# Varying a minibinder against D-alanine–D-alanine ligase

The target was bacterial D-alanine–D-alanine ligase.

Target sequence: MSVNLEPDLTPLAGKPVAVLLGGKSAERKVSLNSGATIVEALRALNLDVRAVDTADDSWIDQLHGVGFAFIALHGPGGEDGTIQGALQSMGIPYSGSGVLGSSLAMDKLRTKQLWQGVGVSTGAFVPLAEDSDWEGIIERLGKVFVKPACEGSSIGMTPATNALTLKAAYRAAAEYGTGVIAEQFIDGPEYTVAILGDQALPSIRMETDNEFYDYEAKYLSNDTRYQCPSDLDEYEESQLARLALRAFDTLGCEVWGRVDVMRGANGRFYVLEVNTVPGMTSHSLVPMAARAAHMTIESLVAHIISLSLEQKRNG

Starting binder sequence: MTKLEILEEIALELLKDYHKWKAEFLQENDLDPSEVDFLLGDPDFMKKLDKVRKIIQEVKREEQ

All structures and all shifts in binding described here came from computation, not from measurement.

## Step 1: D37→I

The first change replaced D37, in the loop between the binder's two helices, with isoleucine. The starting design could not be placed reliably on the target, so the aspartate's partners were unknown.

In the model, D37→I appeared to leave the binder no better or worse at binding. I37 lay against target M206, a reasonable hydrophobic pairing that apparently added little. The starting design remained the incumbent, the best design so far.

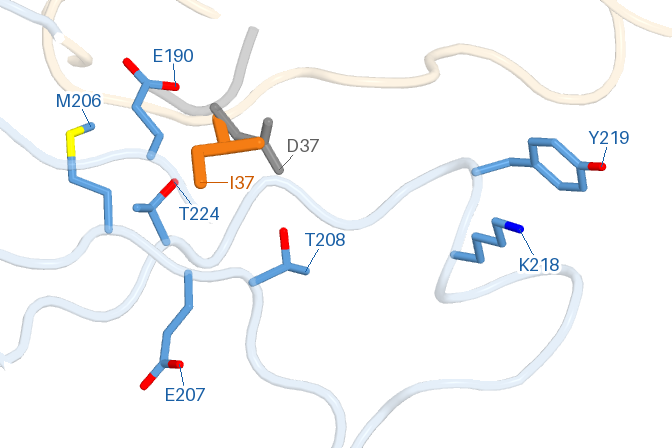
D37→I, with the old side chain in gray, the new one in orange, and target residues including E190, M206 and Y219 in blue. Each close-up shows one of several predicted models, with close polar atoms joined by dashes; the text follows the consensus of the predictions, so the two can differ.

## Step 2: P43→K

Binder P43, in helix 2, became lysine. The proline likewise had no contacts that could be assigned.

P43→K likely made for a looser binder than the incumbent, according to the prediction. The variant also lacked a dependable placement, so contacts could not explain the result. Proline stayed.

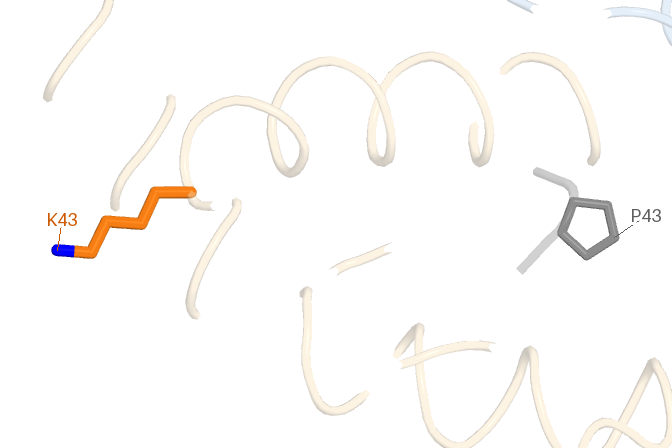
P43→K, with the old binder laid onto the new pose and no target residue near enough to draw.

## Step 3: I56→Y

Further along helix 2, binder I56, whose partners were also uncertain, became tyrosine.

Once I56→Y was introduced, the predicted interaction strengthened greatly. The binder now had a defined placement, with Y56 resting on target L164. The larger aromatic side chain probably covered this leucine in a way isoleucine could not, helping to settle the binder. This variant became the incumbent.

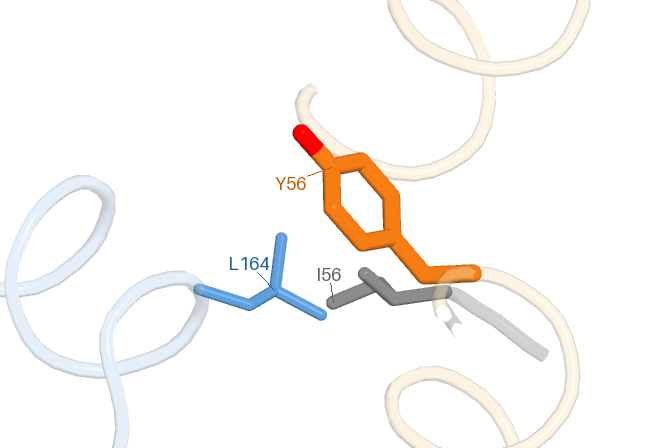
I56→Y beside target L164, with the old binder laid onto the new pose.

## Step 4: E9→Y

Binder E9, in helix 1, formed a salt bridge with target R171 and was changed to tyrosine.

The E9→Y variant was predicted to engage the target less strongly than the incumbent did. Y9 found no lasting partner. Tyrosine lacks the negative charge that complements arginine, so the lost salt bridge was the likely cost. E9 was retained.

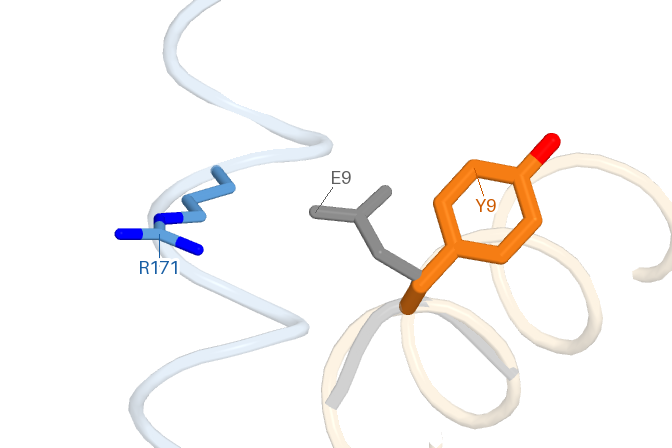
E9→Y beside target R171.

## Step 5: L15→I and F38→P

Binder L15, in helix 1, became isoleucine, and loop residue F38 became proline. The leucine had sat against target T158, A168 and A169, while the phenylalanine only grazed target M157.

In the model, the pair appeared to leave the binder better at binding. I15 kept the same partners, and P38 nestled against target F145 and M157. Binder H19 lost its packing with target M157, and binder K22 its hydrogen bond to the backbone of target S154, but binder D37 no longer lay near the like-charged target E190.

Proline may have shaped the loop to fit the hydrophobic patch and ease that repulsion, or isoleucine may have fitted its site better. Neither change was tested alone, and both entered the new incumbent.

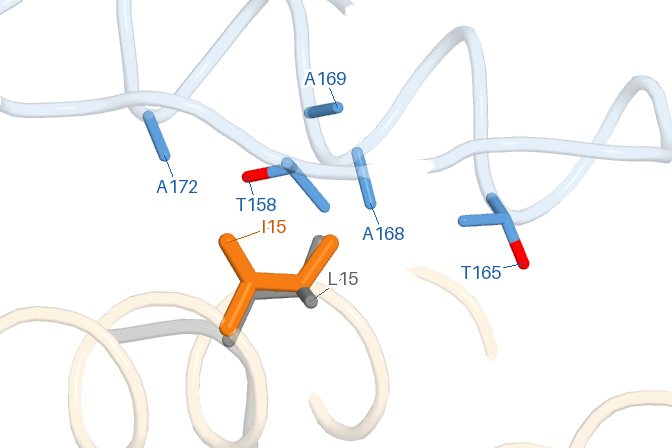
L15→I among target T158, A168, A169 and A172.

## Step 6: F25→W and G41→R

Binder F25, in helix 1, brushed target Y219 and became tryptophan. Binder G41, a loop residue with no consistent partner, became arginine.

The predicted binding was likely neither tighter nor looser than the incumbent's. W25 held no stable contact, while R41 reached target F212. Among other shifts, binder E8 gained a salt bridge to target R171 and binder D30 lost one to target K29. Gains and losses may have cancelled, and neither change was kept.

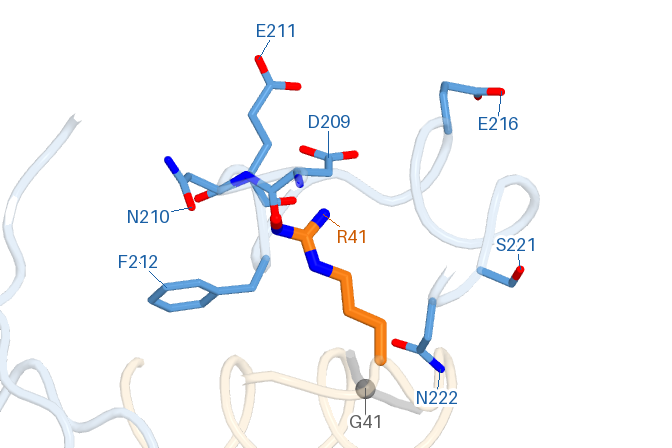
G41→R near target D209, E211, F212 and E216.

## Step 7: F25→L

Binder F25, with its marginal contact to target Y219, was next changed to leucine.

With F25→L in place, the computed interaction persisted at about the same strength. L25 leaned on target Y215, and binder L39 picked up target D209 and N210. Together with step 6, this suggested that position 25 tolerated hydrophobic side chains of different sizes. F25 stayed.

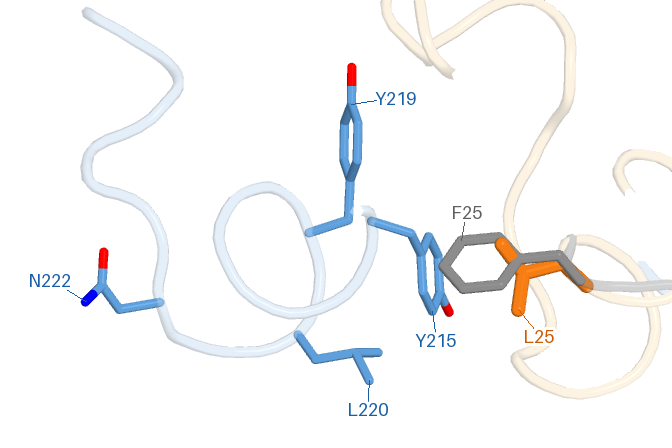
F25→L near target Y215, Y219 and L220.

## Step 8: V36→T

Binder V36, in the loop, lightly touched target S154 and M206. It became threonine, which has a similar shape but carries a hydroxyl.

The V36→T variant engaged the target about as strongly as the incumbent in the prediction. T36 only skimmed target T224 and Y226, and binder L39 met target P159. The hydroxyl gained no hydrogen bond, perhaps explaining why it added nothing. Valine was retained.

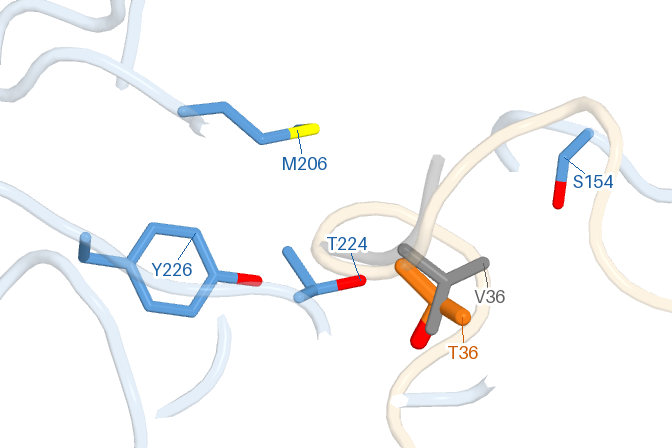
V36→T among target S154, M206, T224 and Y226.

## Step 9: A11→W

Binder A11, in helix 1, lay against target L164 and was enlarged to tryptophan.

In the model, A11→W appeared to leave binding no better or worse. W11 rested on target T165 and A168, and binder L4 and L7 reached target L164. Binder E8 bridged to target R171, while binder R53 left target N162. The bulky ring seemed to rearrange the packing without improving it, and the incumbent stood.

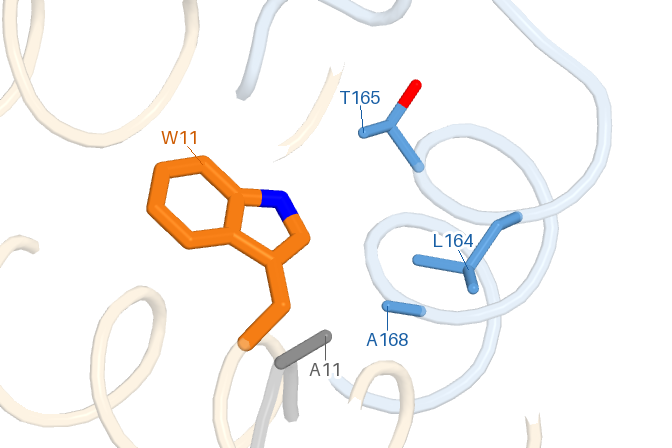
A11→W beside target L164, T165 and A168.

## Step 10: E8→D

Binder E8, in helix 1, lay along target L164 and K167 and formed a salt bridge with the lysine. It was shortened to aspartate.

By prediction, E8→D likely made the binder neither tighter nor looser. D8 kept the salt bridge but gave up the packing, suggesting that charge mattered more than length here. Gains elsewhere, including a restored hydrogen bond from binder K22 to the backbone of target S154, may also have compensated. E8 stayed.

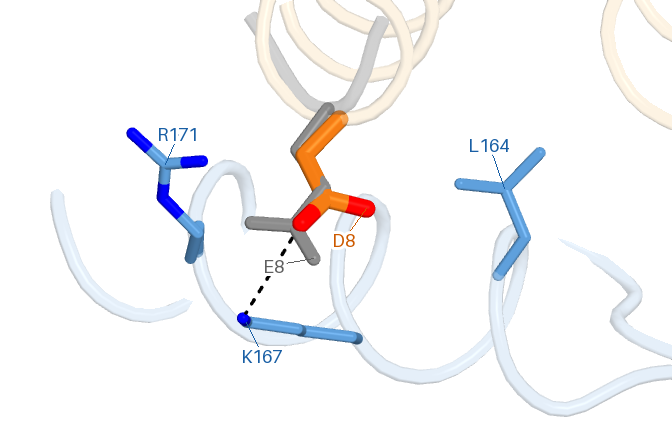
E8→D near target L164, K167 and R171.

## Step 11: E35→N

Binder E35, in the loop, became asparagine. The glutamate had formed a salt bridge with target R258, rested on target S284 and L285, and hydrogen-bonded to the L285 backbone. Its own backbone bonded to target Y226.

Once E35→N was introduced, the modelled interaction remained about as strong. N35 kept the Y226 bond and the L285 packing, and it hydrogen-bonded to R258. A neutral polar group could apparently stand in for the charge. The change was not adopted.

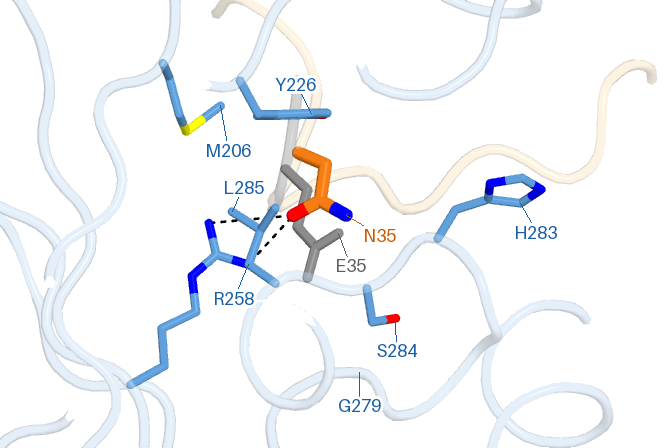
E35→N among target Y226, R258, S284 and L285.

## Step 12: K22→R

Binder K22, in helix 1, made only glancing contact with target S154 and was changed to arginine.

The K22→R variant was predicted to engage the target more strongly than the incumbent did. R22 hydrogen-bonded to both the backbone and the side chain of S154. Other contacts shifted too: binder I15 reached target A172, for example, while binder P38 left target F145.

Lysine had reached the same backbone in step 10 with no net benefit, so arginine's advantage may have come from its broad guanidinium group holding the serine more completely. This variant became the incumbent.

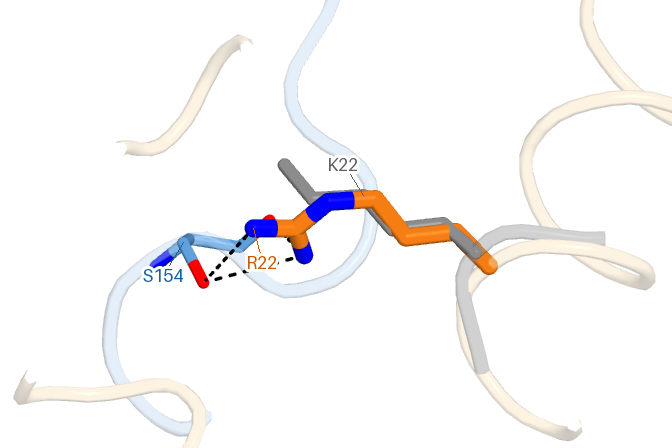
K22→R beside target S154.

## Step 13: D30→G and D42→A

In the binder's loop, D30 became glycine and D42 became alanine. D30 had skirted target K29, V30 and N33, and D42 had no regular partner.

In the model, the pair appeared to leave the binder no better or worse at binding. G30 grazed target K29, and A42 grazed target P159. Binder S34 gained a hydrogen bond to target R258, while binder L7 and E8 lost contacts. Neither aspartate seemed to contribute much, and the incumbent was unchanged.

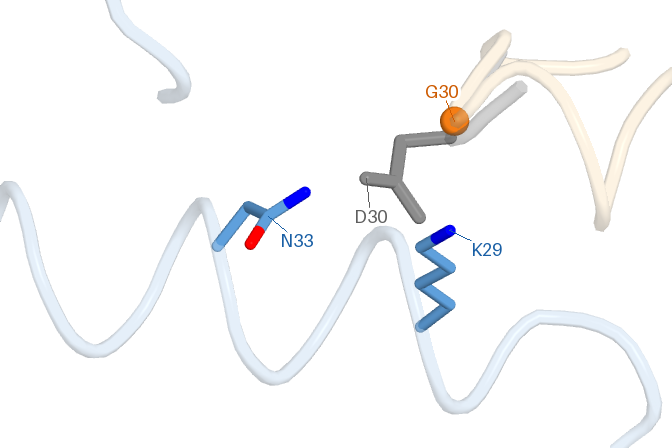
D30→G near target K29 and N33.

## Step 14: L12→V and D30→G

Binder L12, in helix 1, rested on target R171 and A172 and became valine. Binder D30, at the fringe of target K29, V30 and N33, again became glycine.

The expected binding was likely neither tighter nor looser than the incumbent's. V12 settled on target A168 and R171, and G30 stayed peripheral. Binder H19 gained a hydrogen bond to the backbone of target G156, while binder Y56 lost its hydrogen bond to target E135 and its contact with target N162. Such exchanges may have balanced out. Neither change was carried forward.

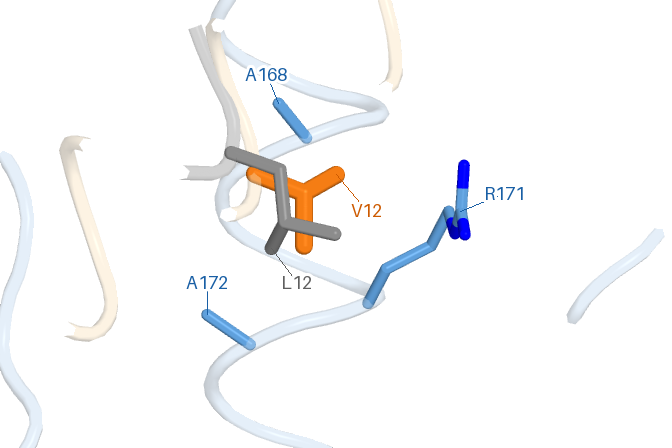
L12→V, made alongside D30→G, with target A168, R171 and A172.

## Step 15: L12→V and D42→A

Valine again replaced binder L12, the partner of target R171 and A172, this time with alanine replacing the binder's unengaged D42.

Once both were introduced, the predicted interaction held at about its former strength. V12 again met target A168 and R171, and A42 just reached target P159. The smaller hydrophobic side chain seemed adequate for this target helix. The incumbent stayed.

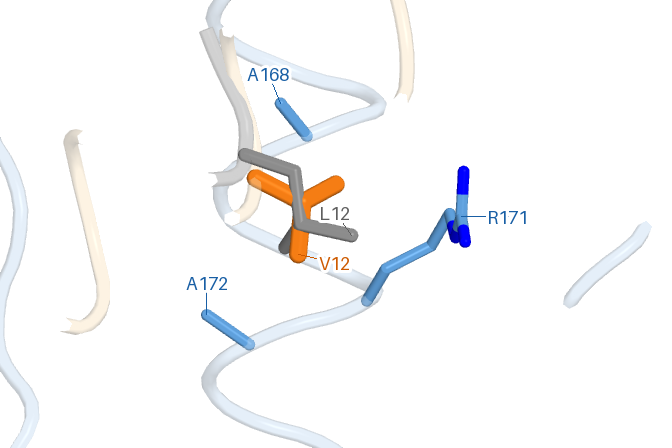
L12→V, made alongside D42→A, with target A168, R171 and A172.

## Step 16: L12→V and F45→L

The same change at binder L12, facing target R171 and A172, was paired with F45→L in helix 2. Binder F45 had only faint contact with target T158.

This variant was computed to engage the target about as strongly as the incumbent did. V12 repeated its packing on target A168 and R171, and L45 remained at the edge of T158, suggesting that the aromatic ring was dispensable. Binder Y56 again lost target E135 and N162, hinting that target L164 was its more important partner. Neither change was kept.

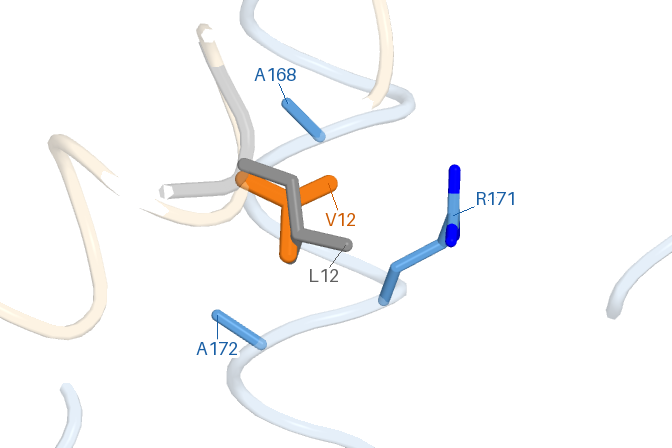
L12→V, made alongside F45→L, with target A168, R171 and A172.

## Step 17: R22→T and V36→I

Binder R22, hydrogen-bonded to target S154, became threonine. Binder V36, which in this incumbent lay against target Y219, became isoleucine.

In the model, the pair appeared to leave the binder worse at binding. T22 had no lasting contact, whereas I36 still met Y219. Among other shifts, binder E8 lost its salt bridge to target R171, and binder I15 left target A172. Threonine was probably too short to reach S154, consistent with step 12, although a cost from I36 could not be excluded. The incumbent was retained.

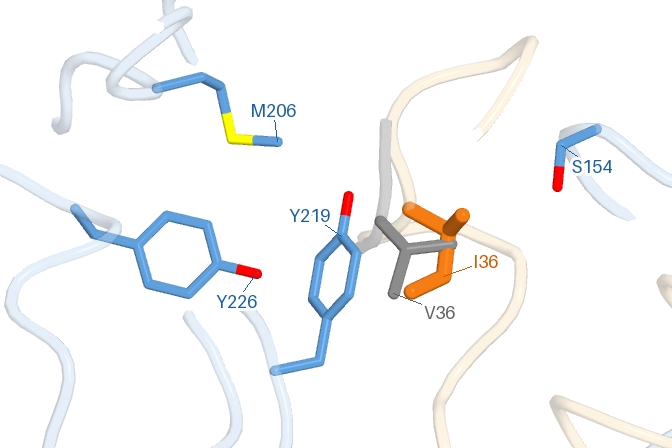
V36→I among target S154, M206, Y219 and Y226.

## The design with L15→I, K22→R, F38→P and I56→Y

The best design overall was the incumbent from step 12. It ranked far above the start in predicted binding, and its interface was modelled with confidence.

Final binder sequence: MTKLEILEEIALELIKDYHKWRAEFLQENDLDPSEVDPLLGDPDFMKKLDKVRKIYQEVKREEQ

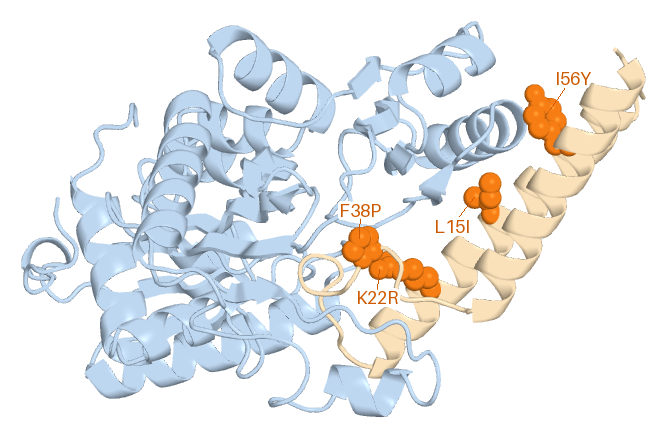
The whole final complex, with the target in pale blue, the binder in pale orange, and the side chains that differ from the start as orange spheres.

## What the predictions favored

The clearest preference was for tyrosine at binder position 56, covering target L164. On helix 1, the predictions favored arginine at 22 to hydrogen-bond with target S154, and glutamate at 9 to pair with target R171. Either acidic residue served at binder position 8, opposite target K167. Aliphatic side chains at binder positions 12 and 15 covered the target's alanine-rich patch of A168, A169 and A172. Isoleucine at 15 was favored jointly with proline at 38, which rested on target M157.

In the binder's loop, position 35 accepted either glutamate or asparagine as a polar partner for target R258. Binder L31, V36 and L40 gathered around target Y219, although the two leucines were never varied.

The predictions argued against trading the charge at binder position 9 for an aromatic ring and, less certainly, against a short side chain at 22. Lysine at 43 was also disfavored in the starting design, for reasons that remained unclear. The changes tried at 11, 25, 30, 41, 42 and 45 brought no predicted gain, even when they added contacts.